An exposed patch of β-strands and loops poses a mixed chemical problem: a binder has to cover greasy side chains while accommodating the charges and backbone polar groups among them. The target here, the bacterial large ribosomal subunit protein bL21, offers such a surface to an 80-residue helical minibinder. All the structures and effects on binding described here are computed predictions, not laboratory measurements.

Target sequence: MYAIIEVGGKQYKVEEGMELYTEKLVGYEPGAEVVLDKVLFVKGDSAKIGKPYVENAKVVAEVVKHGKDKKVLVVKFQGRKNYRRKKGHRQHYTALKIKKIEA

Starting binder sequence: GEEEEEENEALLALLSEDAQNNILLSIEMVEESLKEPDAEGKYPALYERYRILLKRFAAEDPLAGYVFRRMFNYTMRKYQ

In silico complex, binder last:
């Protein structure tokens, strides 16, 4: 059983017990419960299609931590791209433990 | 067929990573819904969701709307 949810304008495929990395959720401390009610789709024994959200569906998660990705700075000169390209920058994230999909 | 799928993938790759992800998951939802036994209201529900998502994608980036429309139509034909 899995769900597709919307968090911060992005969609994520989630299952119970999974650790999900999203964009930082402001106002939640580690250990706090987060109820994610923007559920687009639930796949169990049958499919539930949201319009755009599935009614009475929610994903219960616990905030594990907040953090920032390691910065990966890659500077390369390439033949036809003779210019400096900056890749990767640190992203603020929230790690969520998916506890239950209710639908 | 395979040529249209390759074109869709090429067009999809022109979008931001977020738009690519959102479109791909939206298409996965369509595919999984089409695998369900025929139930009353399935196709109207899929088309209603399509209309809502198309507006959202196109408002963010007209190209994203175009790619989503192409991929949705392809998916609906593939699973007939």
């Amino acid at each position: 059983m899995y769900a597709i949810i919307e968090v911060g304008g992005k969609q994520y495929k989630v299952e119970e017990g999974m650790e999900l990395y999203t964009e930082k959720l402001v106002g939640y401390e580690p250990g706090a419960e987060v109820v994610l009610d923007k559920v687009l789709f639930v796949k169990g024994d049958s499919a539930k299609i949201g319009k755009p959200y599935v009614e009475n569906a929610k994903v219960v998660a616990e905030v594990v931590k907040h953090g920032k990705d390691k910065k990966v700075l890659v500077v390369k000169f390439q033949g036809r791209k003779n210019y400096r390209r900056k890749k990767g920058h640190r992203q603020h994230y929230t790690a969520l433990k998916i506890k239950k999909i209710e639908a | 067929g395979e040529e249209e799928e390759e074109e869709n993938e090429a067009l999809l790759a022109l979008l931001s990573e977020d738009a690519q992800n959102n479109i791909l998951l939206s298409i996965e939802m369509v595919e999984e819904s089409l695998k369900e036994p025929d139930a009353e209201g399935k196709y109207p529900a899929l088309y209603e969701r399509y209309r809502i998502l198309l507006k959202r994608f196109a408002a963010e980036d007209p190209l994203a709307g175009y790619v989503f429309r192409r991929m949705f139509n392809y998916t609906m034909r593939k699973y007939q």

Each mutant carries one substitution in the binder and is compared with the incumbent, the best design so far. The starting binder is the first incumbent.

Q: What does p.Arg56Ile do in the binder's third helix?

A: It is predicted to weaken binding. Binder Arg56 forms a salt bridge with target Glu6, which uncharged isoleucine cannot do. Losing that charge pair is the likely cause, although the mutant has no reliable bound arrangement to inspect.

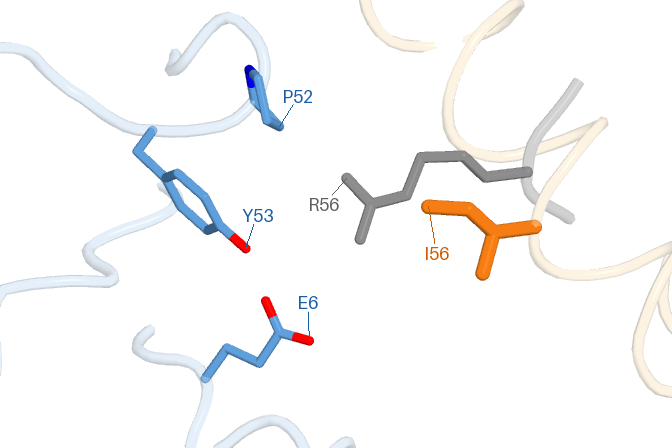
The p.Arg56Ile site, with the old side chain in gray, the new one in orange, and target Glu6, Pro52 and Tyr53 in blue. These views use one predicted model apiece and draw its polar contacts as dashes; the text follows the consensus of the predictions, so the two can differ.

Q: How does p.Leu25Asn fare in the second helix?

A: This mutant is expected to be a much weaker binder. Leu25 lies against target Ile4, Gln11 and Tyr12, whereas the asparagine version cannot be placed on the target with confidence. A short, polar amide is probably a poor substitute for leucine's hydrocarbon on these strands.

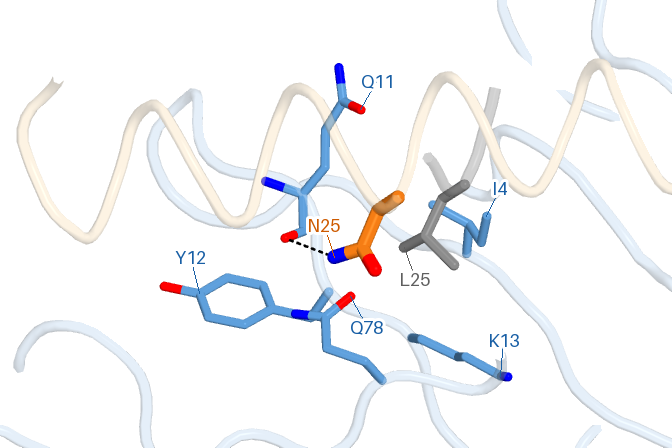
The p.Leu25Asn site with target Ile4, Gln11, Tyr12, Lys13 and Gln78.

Q: What follows from p.Glu28Gly, one turn along?

A: Weaker binding is predicted. Glu28 hydrogen-bonds to target Tyr2 and pairs with target Lys13; with glycine, the binder's placement is uncertain. Glycine has no side chain for either interaction, and its flexibility may also loosen the helix.

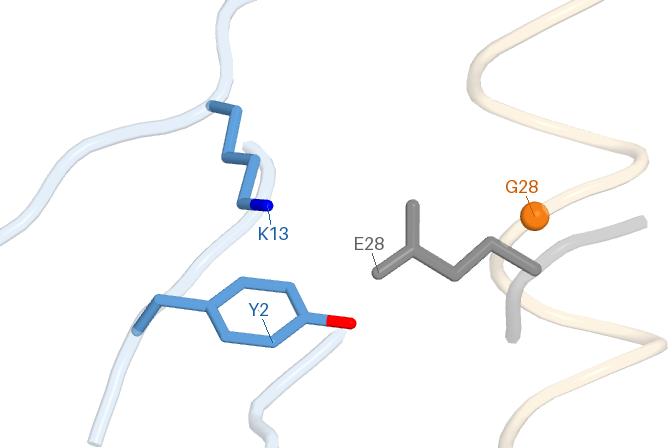
The p.Glu28Gly site beside target Tyr2 and Lys13.

Q: What happens when p.Glu32Lys reverses a charge in the same helix?

A: The result is expected to be a weaker binder. Glu32 rests against target Phe41, and no dependable complex emerges with lysine. One possible reason is that the new positive charge sits poorly near target Lys43.

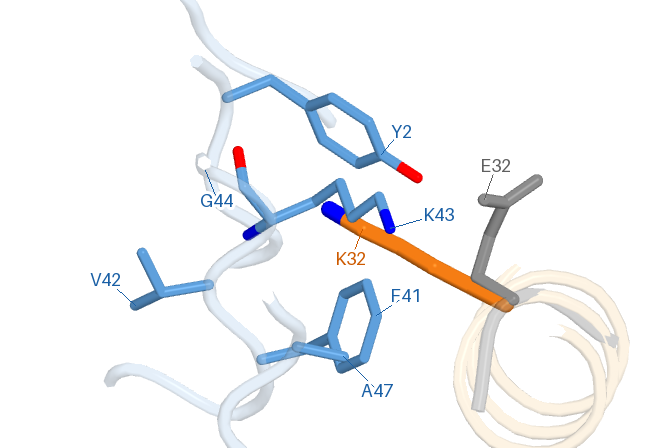
The p.Glu32Lys mutant laid onto the earlier pose, near target Tyr2, Phe41, Lys43 and Ala47.

Q: Back at position 25, how does p.Leu25Lys compare with the incumbent?

A: It is predicted to weaken binding, though less severely than asparagine. Leucine's fit against target Ile4, Gln11 and Tyr12 again gives way to an uncertain placement. Lysine's long hydrocarbon stem may partly imitate leucine, but both results suggest that this spot prefers a nonpolar side chain.

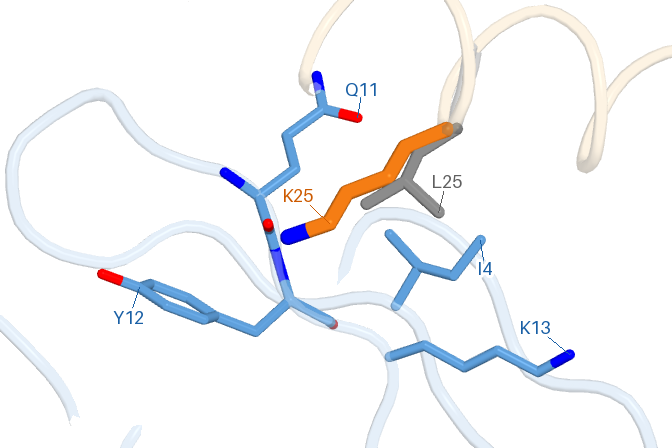
The p.Leu25Lys mutant overlaid on the earlier pose, with target Ile4, Gln11, Tyr12 and Lys13.

Q: What is the effect of p.Ser33Ala, late in the second helix?

A: Predicted binding is about the same, so the incumbent stays. Serine and alanine both touch target Ile49, which suggests that the serine hydroxyl adds little here.

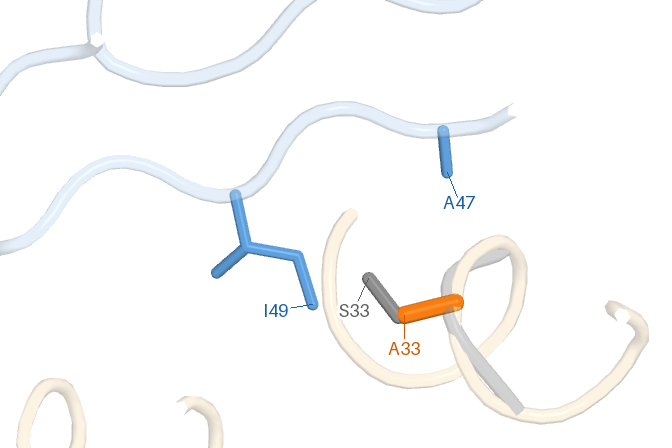
The p.Ser33Ala site with target Ala47 and Ile49, the old binder laid onto the new pose.

Q: How does p.Glu48Leu fare in the third helix?

A: Binding is expected to be essentially unchanged, and the substitution is not kept. Glu48 has no consistent partner, while leucine leans on target Lys51. Elsewhere, binder Glu17 meets target Arg85, but binder Met29 loses touch with target Ile4 and Leu40. These gains and losses may cancel.

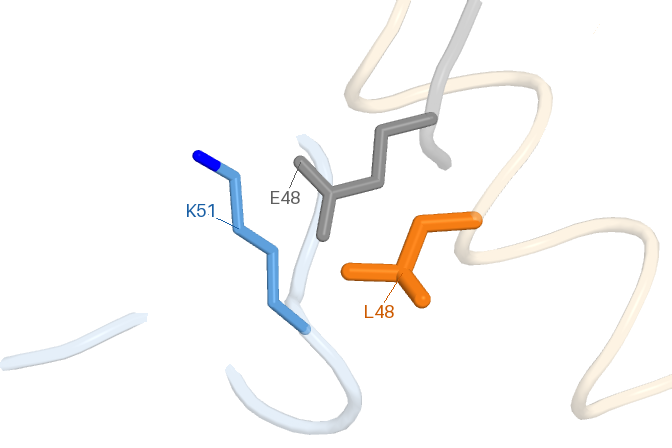
The p.Glu48Leu site beside target Lys51.

Q: What does p.Leu46Ile do in that helix?

A: It is predicted to strengthen binding, and this mutant becomes the incumbent. Leucine sits against target Ile49, which isoleucine only grazes. However, binder Ala45 now contacts target Ile49 and Lys51, and binder Ser26 hydrogen-bonds to target Gln11. Moving the side chain's branch point may let other parts of the binder settle closer.

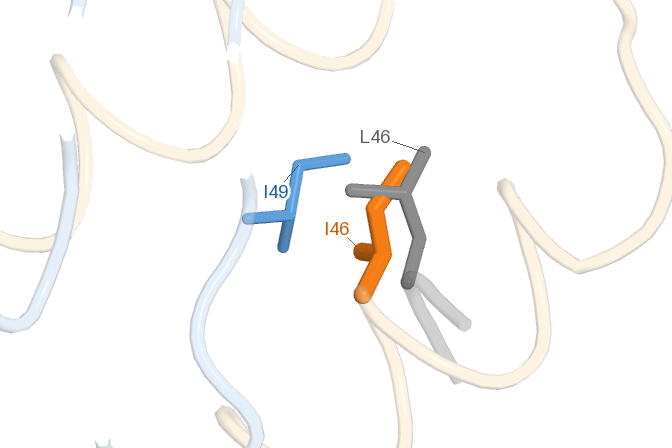
The p.Leu46Ile site beside target Ile49.

Q: With Ile46 in place, what comes of p.Met29Asp in the second helix?

A: A far weaker binder is expected. In the starting design, Met29 covers the hydrophobic cluster of target Ile4, Leu40 and Phe41; the aspartate mutant finds no convincing position. Burying a short carboxylate there would probably strip away its water without supplying a charged partner.

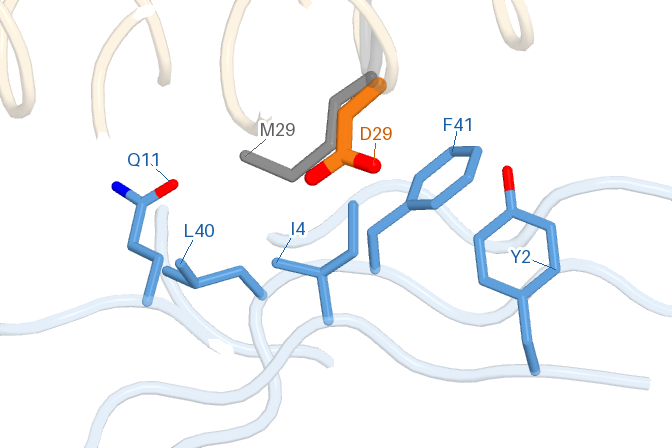
The p.Met29Asp mutant laid onto the earlier pose, with target Tyr2, Ile4, Gln11, Leu40 and Phe41.

Q: How does the third helix respond to p.Arg56Ala?

A: The substitution is predicted to weaken binding greatly. In this incumbent, Arg56 both pairs with target Glu6 and hydrogen-bonds to target Tyr53. Alanine can do neither, which may explain why the complex is no longer modelled reliably.

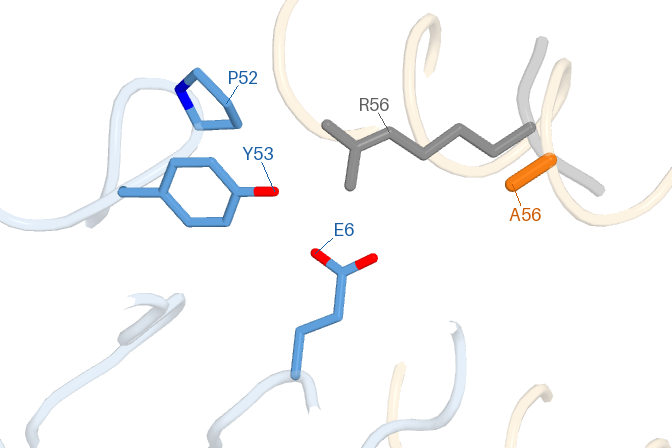
The p.Arg56Ala site with target Glu6, Pro52 and Tyr53.

Q: What happens when p.Glu40Arg reverses a charge early in the third helix?

A: The mutant is expected to be a much stronger binder and takes over as incumbent. Neither glutamate nor arginine makes lasting contact with the target. Binder Arg49 gains a hydrogen bond to the backbone of target Leu40 and loses one to that of Gly50. These contacts do not explain so large a change; an effect on overall charge or on the helix is possible.

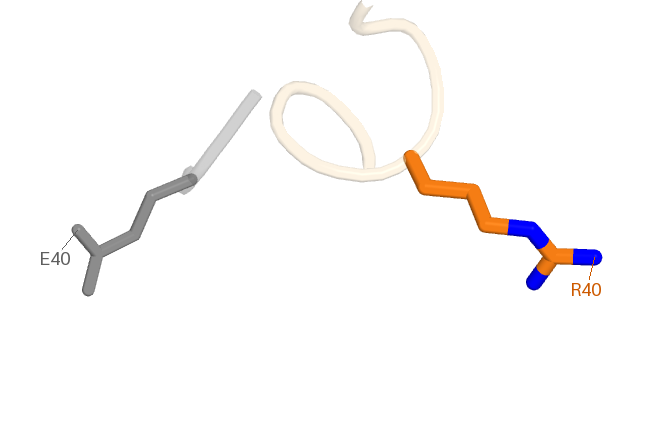
The p.Glu40Arg site, with the old binder laid onto the new pose and no target residue close enough to draw.

Q: With Arg40 and Ile46 carried forward, what does p.Asn22Asp do in the second helix?

A: Much weaker binding is predicted. Asn22 hydrogen-bonds to the backbone of target Gly9 and Gln11 and nestles against Gln11. Asp22 still hydrogen-bonds with Gln11, but loses that packing and the Gly9 bond. Binder Asp18, Ala45 and Glu48 also lose packing, although binder Arg49 gains contacts. Unlike asparagine's amide, a carboxylate cannot donate a hydrogen bond, which may be the decisive difference.

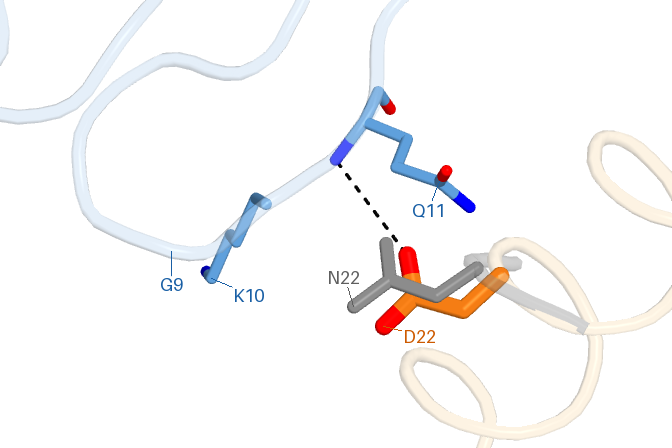
The p.Asn22Asp site with target Gly9, Lys10 and Gln11.

Q: What is the outcome of p.Lys42Leu in the third helix?

A: It is predicted to leave binding much as it is, so lysine stays. Lys42 rests on target Ile49, while leucine merely brushes it. Binder Ala45 also loses its contact with that residue, perhaps offset by new contacts from binder Arg49 to target Leu40 and Gly50.

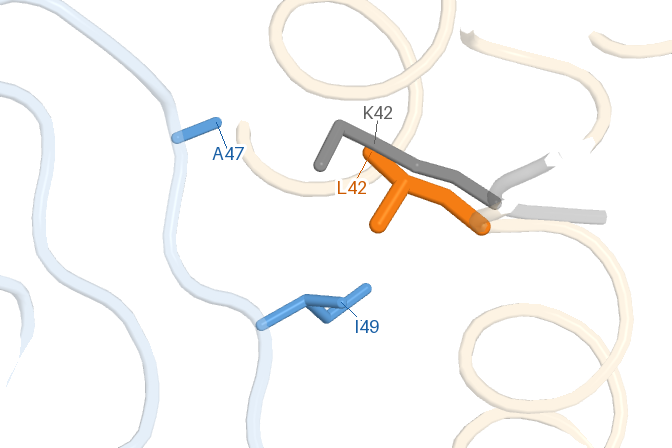
The p.Lys42Leu site with target Ala47 and Ile49.

Q: How does p.Arg56Ile fare on the current incumbent?

A: Here it is expected to give a far weaker binder. Arginine's salt bridge to target Glu6 and hydrogen bond to target Tyr53 are unavailable to isoleucine, and the docking becomes uncertain. Taken with the alanine result, this suggests that hydrocarbon, small or bulky, cannot replace arginine's charged tip.

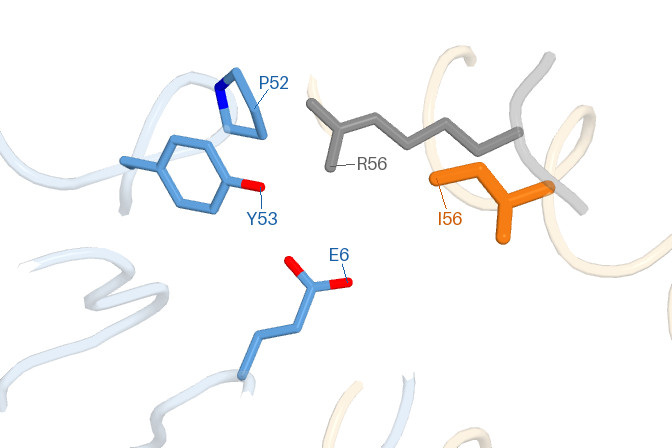
The p.Arg56Ile substitution in this later design, with target Glu6, Pro52 and Tyr53.

Q: What does p.Ile52Pro do, one turn earlier in the helix?

A: It is predicted to weaken binding sharply. Binder Ile52 lies against the ring of target Pro52, whereas the new proline has no stable contact. The binder shifts, its Ala45 leaves target Ile49, and its hydrogen bonds to target Leu40 and Tyr53 disappear. Proline lacks a backbone amide hydrogen and probably distorts the helix.

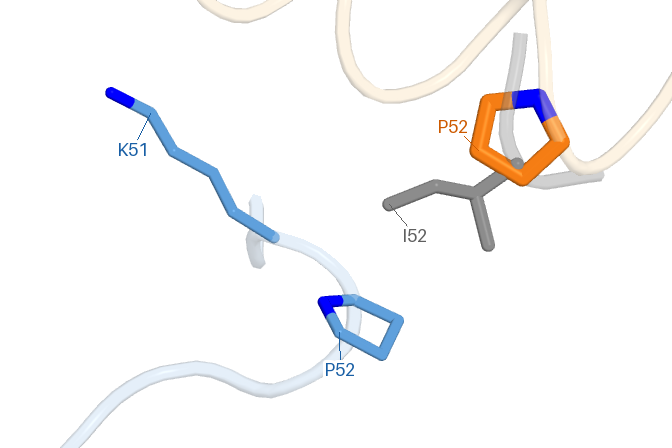
The binder's p.Ile52Pro site beside target Lys51 and Pro52.

Q: What about p.Glu9His, in the first helix?

A: No appreciable change in binding is expected, and the incumbent stands. Neither side chain engages the target consistently, as fits a position outside the interface.

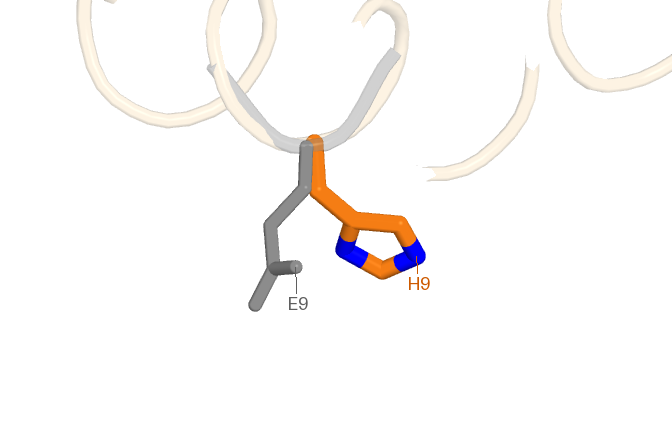
The p.Glu9His site, with the old binder overlaid on the new pose and no target residue near enough to show.

Q: How does p.Asp18Leu fare in the second helix?

A: This mutant is expected to be a much weaker binder. Asp18 forms a salt bridge with target Lys10, and with leucine there is no trustworthy bound model. Leucine could in principle touch the lysine's stem, but the complementary charge appears to matter more.

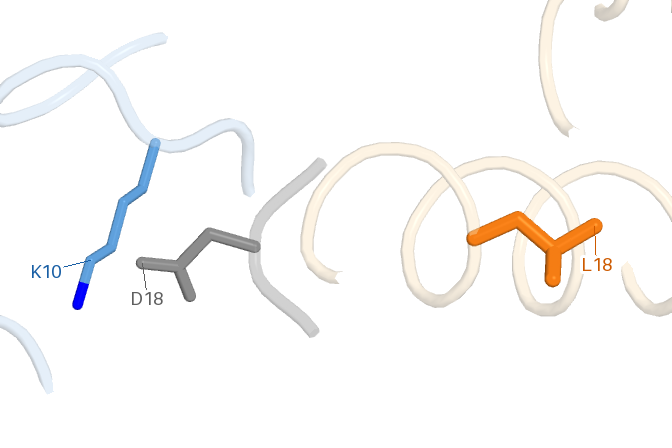
The p.Asp18Leu mutant laid onto the earlier pose, beside target Lys10.

Q: What follows from p.Arg49Leu in the third helix?

A: The substitution is predicted to strengthen binding and is kept. Binder Arg49 hydrogen-bonds to the backbone of target Leu40 and touches target Ile49. Leucine gives up the hydrogen bond but contacts both Ile49 and Pro52 of the target. A better match to this hydrophobic pair seems to outweigh that loss, along with the lost packing of binder Asp18 on target Lys10 and binder Ala45 on target Ile49.

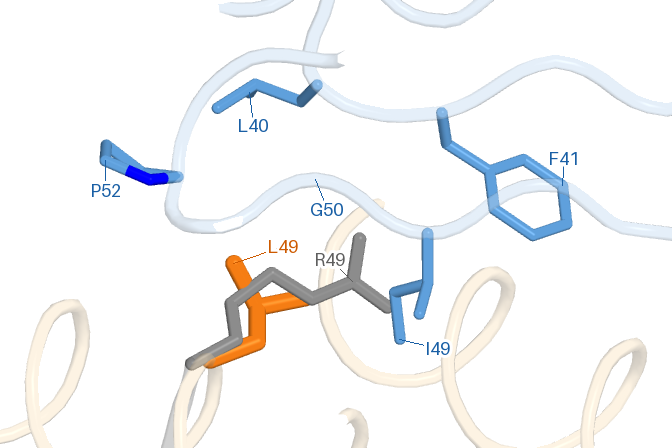
The p.Arg49Leu site with target Leu40, Phe41, Ile49, Gly50 and Pro52.

The best design overall combines p.Glu40Arg, p.Leu46Ile and p.Arg49Leu, and is expected to be a much stronger binder than the starting design.

Final binder sequence: GEEEEEENEALLALLSEDAQNNILLSIEMVEESLKEPDARGKYPAIYELYRILLKRFAAEDPLAGYVFRRMFNYTMRKYQ

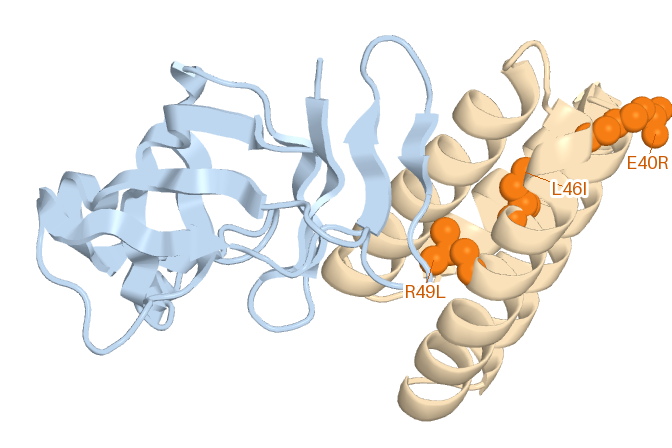
The whole final complex, with the target in pale blue, the binder in pale orange and the side chains that differ from the start as orange spheres.

For this target, the predictions favor a nonpolar center flanked by matched polar groups. On the binder's second helix, Leu25 and Met29 cover the strand surface around target Ile4, Tyr12, Leu40 and Phe41. On the third, Leu49 and Ile52 cover the stretch from target Ile49 to Pro52. Isoleucine at binder position 46 and arginine at 40 are also favored, apparently for indirect reasons.

Around that center, the modelled interface favors acidic side chains at binder positions 18 and 28, facing target Lys10 and Lys13, and arginine at 56, reaching target Glu6 and Tyr53. At position 22 it favors a neutral amide that can bond to the target's backbone. Binder Asn21 and Glu36 also make polar contacts, though no mutant tests their importance.

The predictions argue against polar or charged replacements at binder positions 25 and 29, nonpolar ones at 18 and 56, aspartate at 22, glycine at 28, lysine at 32 and proline at 52. Added hydrophobicity is favored only in the right place: leucine makes little computed difference at 42 or 48, but helps at 49, where it meets the target's own nonpolar side chains.